Designing a minibinder against a bacterial ChrR-like cupin domain-containing protein

Target sequence: MSPETFFAINTHEQPWEERFNEKIGRALFRKNLHTDPETGAEIRLVRYPAGIINPLHTHPCGHGMYVLEGTLVTHKGSFGPGTFVWFPEGEAMEHGASAEGDVTVLFITNKSFRIDYIG

Starting binder sequence: SAFVAAVGARAASLPSPAEAIRYLRRVMAEIADEVRRLMRLDDEQPSPAVSRRIKQGVRDYKALLPILRATREEDAALTGVPPADDGDTSRDDF

Co-folded model of the target and the binder:
Amino acid sequence: MSPETFFAINTHEQPWEERFNEKIGRALFRKNLHTDPETGAEIRLVRYPAGIINPLHTHPCGHGMYVLEGTLVTHKGSFGPGTFVWFPEGEAMEHGASAEGDVTVLFITNKSFRIDYIG
Amino acid sequence: SAFVAAVGARAASLPSPAEAIRYLRRVMAEIADEVRRLMRLDDEQPSPAVSRRIKQGVRDYKALLPILRATREEDAALTGVPPADDGDTSRDDF
């Protein structure tokens, strides 16, 4: 694997990648920014369309969401733009968008990401 | 855990892999429902004891996945119908 080099991305110029999620039965959207080749840690923009909830699940990593636009709905409450939420590794969670509009977050993990659904 | 071992033993004692699959799915659904209930309880009134029960439920659910997978493979071998769904191989990137 080659050493990393400097890069910059203007996400306004980057198209959304549509990702169908079979558990939800609908598409989510992302913009990949960086994957750490050593740890597998991900940095992405993620957009949940209005009313979509990623149901009960866990991750084998910790991850954070900084709300850029809309309302992030979680099992612990709802959060608007400017809020950063951290989900510890292995903890059960649900999150997504309110019925009123899409939510867009800066999504960061501390190592390789996977979704492990419970249910 | 002792619970997972007991569920596995019960599943293995059933007359067919198809019956074992139905049993395992029912048990796993009950675990998921209990975890959801406990999460609401912990949200209303945080409790280390409730948190431990949530974590145990998650562990039990995950420990049953390979048992379900093996049973589905056994059923497919007997019926010739490929397994339709395996929850622990469904990995969604977003």

Every structure and binding outcome described here is predicted by computation, not measured.

1. Problem: The starting binder is the first template, the design to beat. How does it fare with leucine in place of Ala32 (helix 2), threonine in place of Val58 (helix 3) and tyrosine in place of Phe94 (tail loop)? Solution: Predicted binding is far weaker, so the template stays. Ala32 originally rests against target Ile118, and Val58 grazes it. The new complex cannot be modelled reliably, leaving the cause open.

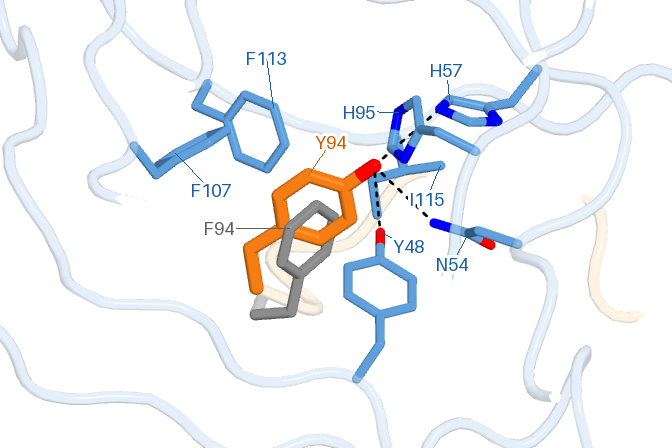
Tyrosine (new, orange) in place of binder Phe94 (old, gray), with target residues including Tyr48, His57 and Phe113 in blue. Throughout, dashed lines are the polar contacts of just the one model drawn; the description keeps to bonds found in a majority of the models.

2. Problem: What follows from phenylalanine in place of Ala32, leucine in place of Ile54 (helix 3) and glutamine in place of Asp93 (tail)? Solution: Computed binding goes down, and nothing is kept. Ile54 and Asp93 only skim the target in the template. Crowding at binder position 32 is plausible, but the new pose is too uncertain to show it.

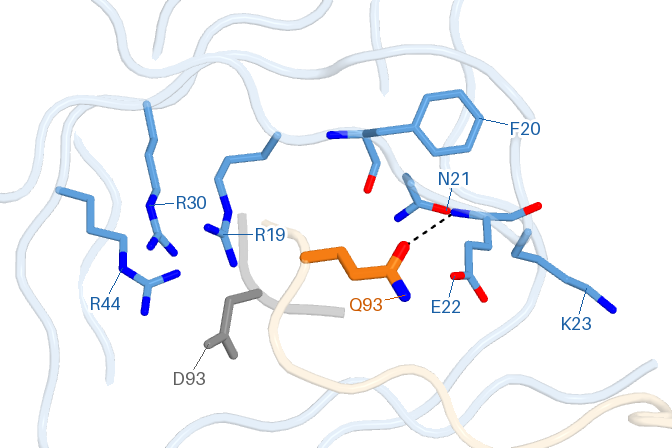
Glutamine in place of binder Asp93, with target Arg19, Asn21 and Arg30.

3. Problem: What about histidine in place of both Lys55 and Lys62 (helix 3), with valine in place of Phe94? Solution: Predicted affinity is about the same, and the template stands. His55 trades a salt bridge to target Glu91 for a hydrogen bond, while His62 still touches target Thr58 but loses its hydrogen bond. Val94 reaches less of the target's hydrophobic pocket, though its backbone bonds to target Arg44, perhaps compensating.

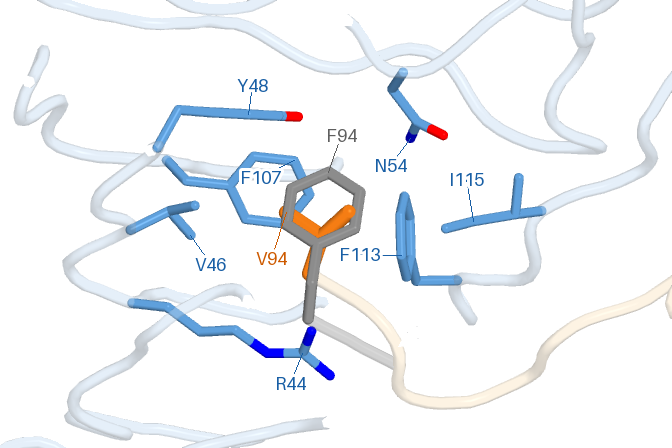
Valine in place of binder Phe94, with target Arg44, Val46, Phe107 and Phe113.

4. Problem: How does binding respond to valine in place of Ala32 and lysine in place of both Arg36 (helix 2) and Arg91 (tail)? Solution: Computed binding holds level, so the template is unchanged. Val32 still meets target Ile118, and Lys36 keeps both the positive charge and the contact with target Leu56. Lys91 loses a hydrogen bond to target Phe113, possibly offset by a new salt bridge from binder Asp93 to target Arg30.

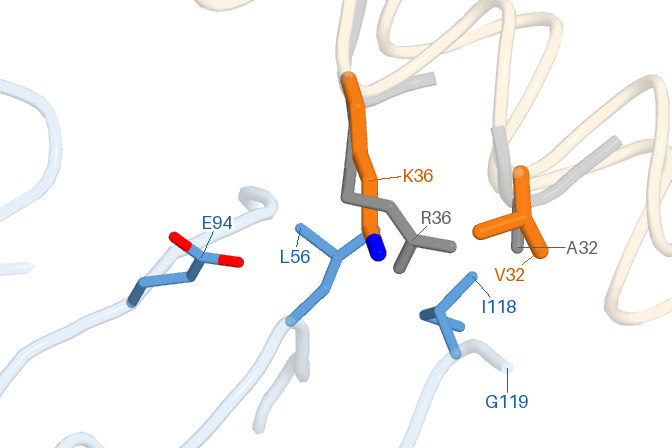
Valine and lysine in place of binder Ala32 and Arg36, with target Leu56, Glu94 and Ile118.

5. Problem: What happens with valine in place of Asp93 and tyrosine in place of Phe94? Solution: There is no clear predicted change, and neither is kept. Val93 touches target Asn21, and Tyr94 hydrogen-bonds to target Tyr48, Asn54, His57 and His95. Those bonds may only repay the cost of taking a hydroxyl out of water.

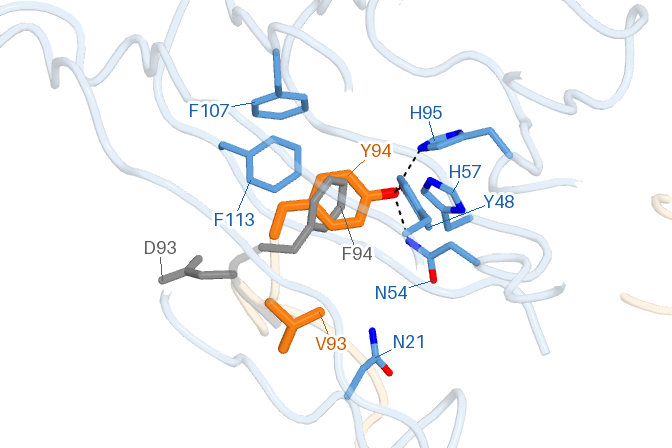
Tyrosine and valine in place of binder Phe94 and Asp93, with target Asn21, Tyr48 and His95.

6. Problem: What comes of glutamate in place of Arg36, alanine in place of Ile54 and asparagine in place of Asp92 (tail)? Solution: A large predicted loss leaves the template standing. Arg36 originally lies against target Leu56, while the other two hardly reach the target. Glutamate might repel target Glu94, or alanine might loosen the binder's fold, but there is no dependable pose to check.

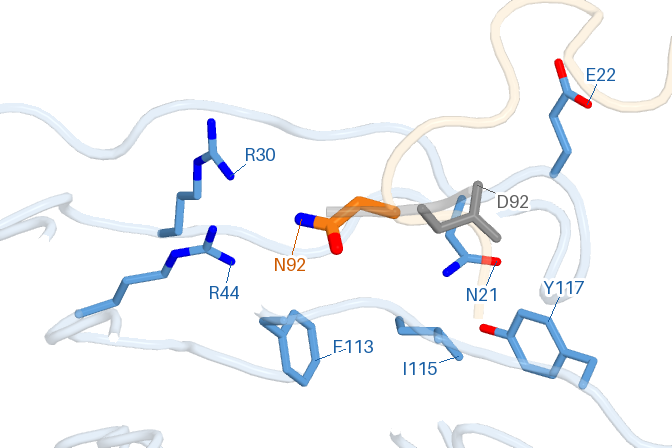
Asparagine in place of binder Asp92, laid onto the template's pose, with target Arg30, Arg44 and Phe113.

7. Problem: How does a design fare with tyrosine in place of Ala32, arginine in place of Lys55 and glutamate in place of Asp93? Solution: Predicted affinity is lower, and the design is dropped. Its placement is uncertain, so the old contacts with target Ile118 and Glu91 cannot be followed. Two substitutions preserve charge, making bulk at binder position 32 the likelier suspect.

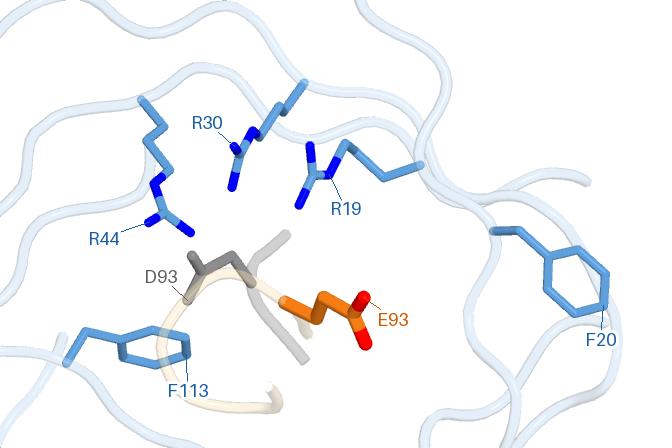
Glutamate in place of binder Asp93, with target Arg19, Arg30 and Arg44.

8. Problem: What about histidine in place of Tyr61 (helix 3) and serine in place of both Asp92 and Phe94? Solution: Predicted binding is much the same, and the template remains. His61 preserves a hydrogen bond to target Gly119, while both serines make only glancing contact. Salt bridges to target Lys76 and Glu91 vanish as one to Glu94 appears. The ring of binder Phe94 thus seems dispensable.

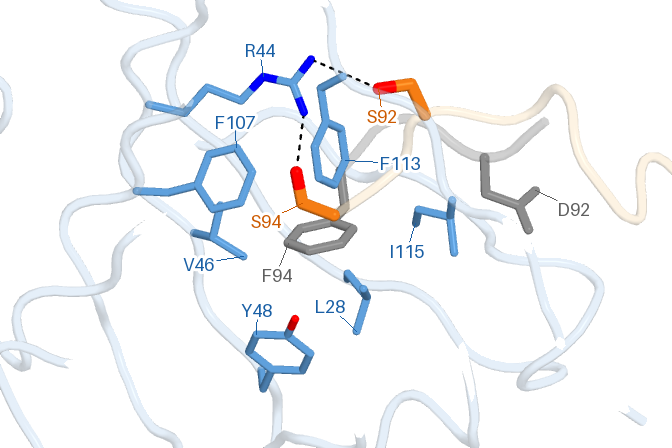
Serine in place of binder Phe94 and Asp92, with target Leu28, Val46 and Phe113.

9. Problem: What follows from arginine in place of Met28 (helix 2), valine in place of Ser90 (tail) and glycine in place of Asp93? Solution: Computed binding goes up, and this design becomes the template. Where Ser90 only brushes target Ile115, Val90 pairs with it backbone to backbone and leans on target Tyr117. Binder Asp92 gains a salt bridge to target Arg30, while Arg28, like the methionine, makes no lasting contact. Valine's preference for extended backbones and glycine's flexibility may together seat the tail.

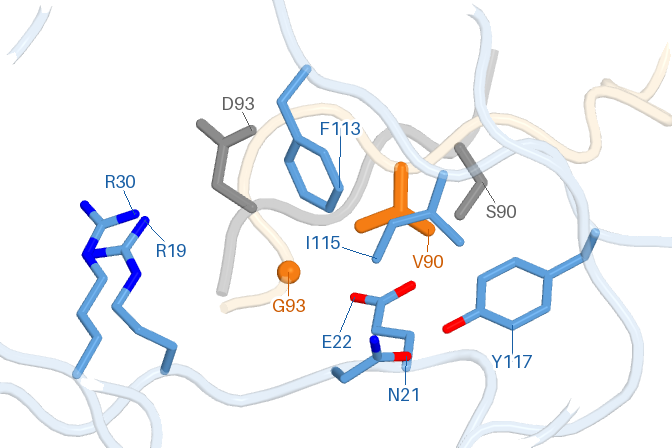
Glycine and valine in place of binder Asp93 and Ser90, with target Arg30, Ile115 and Tyr117.

10. Problem: What is the effect of valine in place of Arg36 and alanine in place of Lys55? Solution: The pair is predicted to diminish binding and is not kept. Val36, like this template's arginine, only grazes target Leu56, and Ala55 gives up the salt bridge to target Glu91. Removing positive charge near target glutamates may be the cost, although binder Arg40 now pairs with target Glu94.

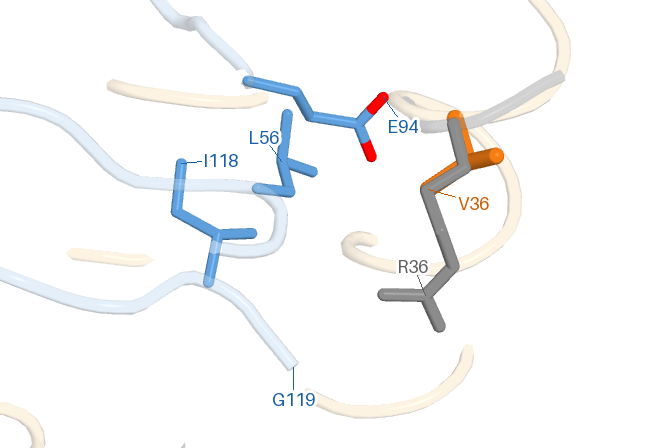
Valine in place of binder Arg36, with target Leu56, Glu94 and Ile118.

11. Problem: How does binding respond to phenylalanine in place of Asp92 and leucine in place of Phe94? Solution: Predicted binding is weaker, so the template stays. Phe92 exchanges salt bridges with target Arg19 and Arg30 for nonpolar contact with target Leu28 and Ile115. Leu94 retains only target Phe113. Since binder position 94 tolerates smaller residues in other designs, the lost charge probably matters more.

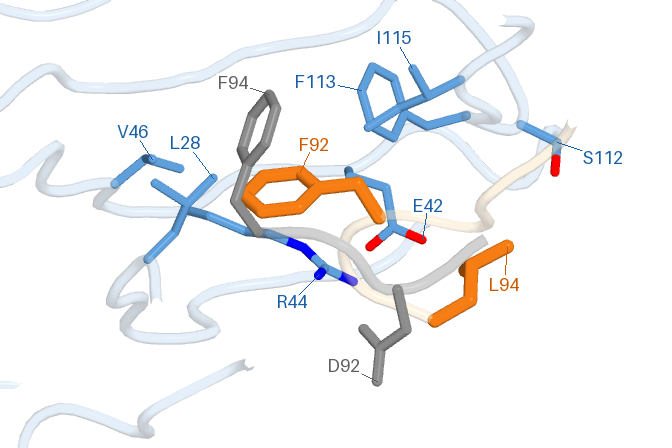
Leucine and phenylalanine in place of binder Phe94 and Asp92, the template laid onto the new pose, with target Leu28, Phe113 and Ile115.

12. Problem: What happens with lysine in place of Ala32, alanine in place of Asp88 (tail) and tyrosine in place of Phe94? Solution: Predicted affinity is far lower, and all three are discarded. In the template, Asp88 pairs through its backbone with target Tyr117, but the new contacts cannot be trusted. Tyr94 is tolerated in design 5, whereas a long side chain at position 32 again accompanies a loss.

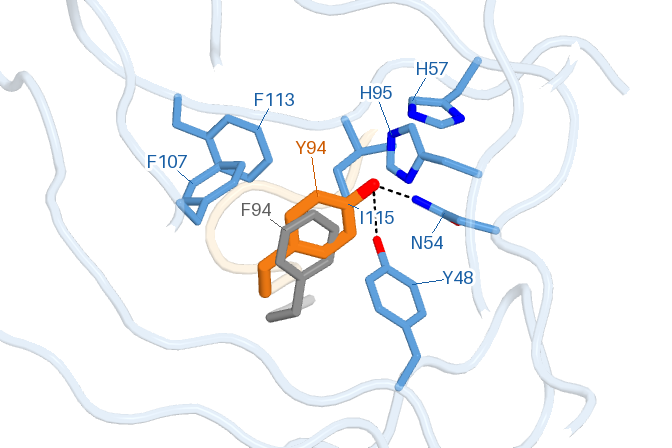
Tyrosine in place of binder Phe94, with target Tyr48, Asn54 and His95.

13. Problem: What comes of tyrosine in place of Ala32 and valine in place of Lys55? Solution: Computed binding goes down, leaving the template as it is. Tyr32 spreads from target Ile118 onto Leu56 and Gly119, while binder Val35 loses its hold on that leucine, which suggests crowding. Val55 also forfeits the salt bridge to target Glu91, so either substitution could be responsible.

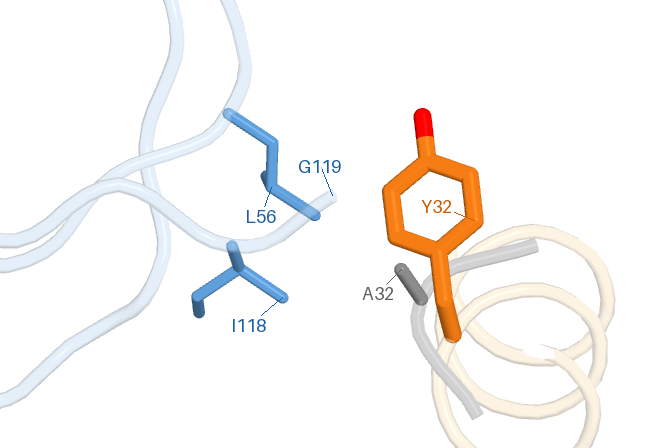
Tyrosine in place of binder Ala32, with target Leu56, Ile118 and Gly119.

14. Problem: What about serine in place of Tyr61 and histidine in place of Phe94? Solution: This is a predicted gain, and both enter the template. Ser61 hydrogen-bonds to the backbone of target Ile118 instead of Gly119, and His94 bonds to target Tyr48. Binder Arg28 now reaches the backbone of target Tyr117 and Ile118, perhaps because serine leaves room, and binder Arg36 forms a salt bridge with target Glu94.

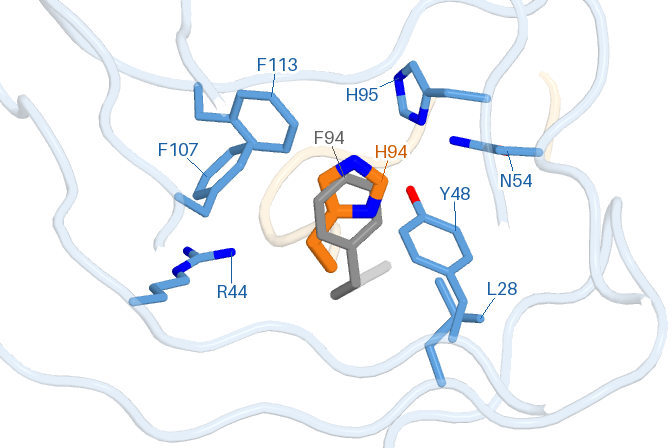
Histidine in place of binder Phe94, with target Tyr48, Phe107 and Phe113.

15. Problem: What follows from leucine in place of both Asp43 (helix 2) and Asp88, with serine in place of His94? Solution: Predicted binding is stronger, making this the template. Leu43 and Leu88 replace salt bridges to target Lys76 and Lys23, respectively, with packing, plausibly along the lysines' hydrocarbon stems. Ser94 largely lets go of the pocket, while binder Arg28 adds a bond to the backbone of target Gly119. No substitution can be credited alone.

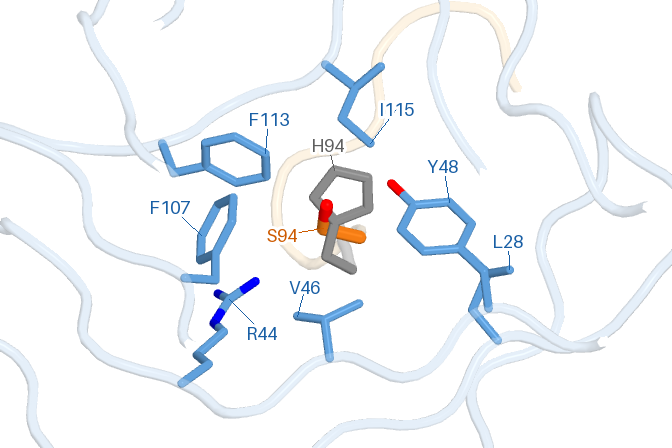
Serine in place of binder His94, with target Val46, Tyr48 and Phe113.

16. Problem: How does a design fare with alanine in place of Glu73 (helix 3), aspartate in place of Val90 and asparagine in place of Gly93? Solution: It shows a predicted loss and is set aside. Asp90 keeps the backbone pairing with target Ile115 and bonds to target Asn21, but abandons target Tyr117. Asn93 bonds to target Phe20 instead of Arg44. Binder position 73 stays off the interface, so the tail substitutions are the likelier cause.

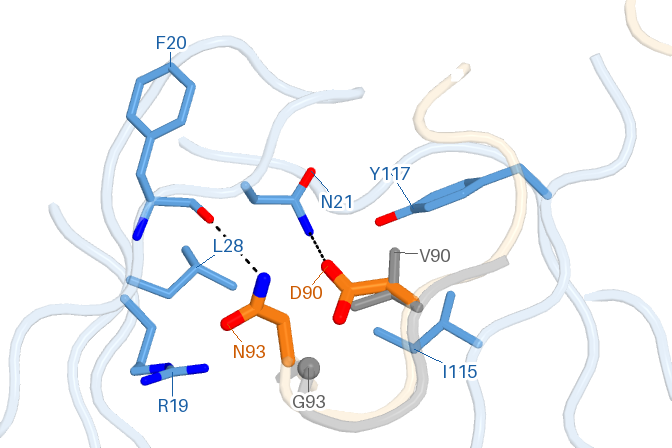
Aspartate and asparagine in place of binder Val90 and Gly93, with target Phe20, Asn21 and Tyr117.

17. Problem: What is the effect of methionine in place of Arg28, alanine in place of Ile31 (helix 2) and lysine in place of Ser61? Solution: Computed binding goes down sharply, and the template stays. Met28 loses arginine's hydrogen bonds to the backbone of target Tyr117, Ile118 and Gly119. Lys61 touches target Ile118 but no longer bonds to it. These losses probably matter, though Ala31, off the interface like the isoleucine, might also weaken the fold.

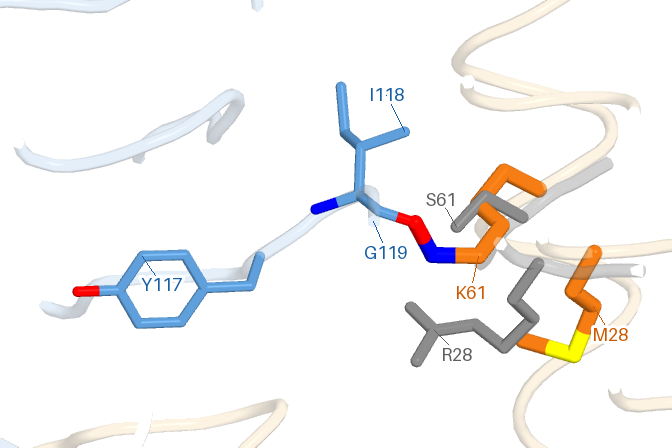
Lysine and methionine in place of binder Ser61 and Arg28, with target Tyr117, Ile118 and Gly119.

Design 15 is the best overall, with predicted binding far stronger than the start's: SAFVAAVGARAASLPSPAEAIRYLRRVRAEIADEVRRLMRLDLEQPSPAVSRRIKQGVRDSKALLPILRATREEDAALTGVPPADDGLTVRDGS

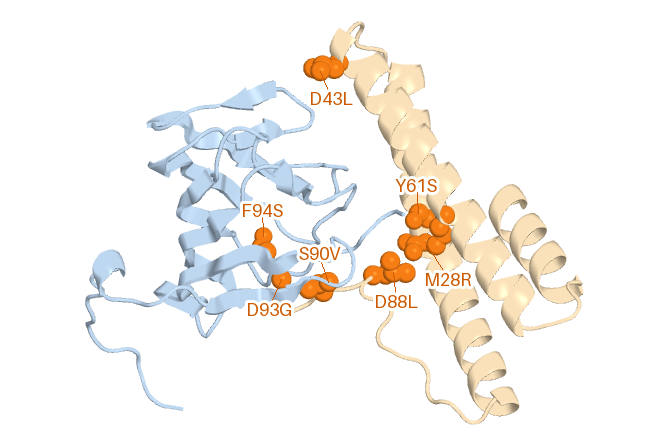
The final complex, with the target pale blue, the binder pale orange and side chains that differ from the start as orange spheres.

The predictions favor a binder that grips the target's C-terminal stretch, largely through its backbone. Binder Arg28 and a small polar Ser61 supply hydrogen bonds there, while Ala32 and Val58 rest against target Ile118. In the tail, nonpolar Leu88 and Val90 pair backbone to backbone with target Tyr117 and Ile115. Acidic Asp92, beside flexible Gly93, meets target Arg19, Arg30 and Arg44. Helix 2 offers hydrophobic Val35 and Met39 to target Leu56, Leu43 to target Lys76, and positively charged Arg36 to target Glu94.

On the binder, the predictions disfavor anything larger than valine at 32, removing the positive charges at 36 and 55 together, aspartate at 90, and losing Arg28 or Asp92 once they are engaged. Filling the pocket from position 94 appears optional. Because every design combines substitutions, each of these preferences remains an inference.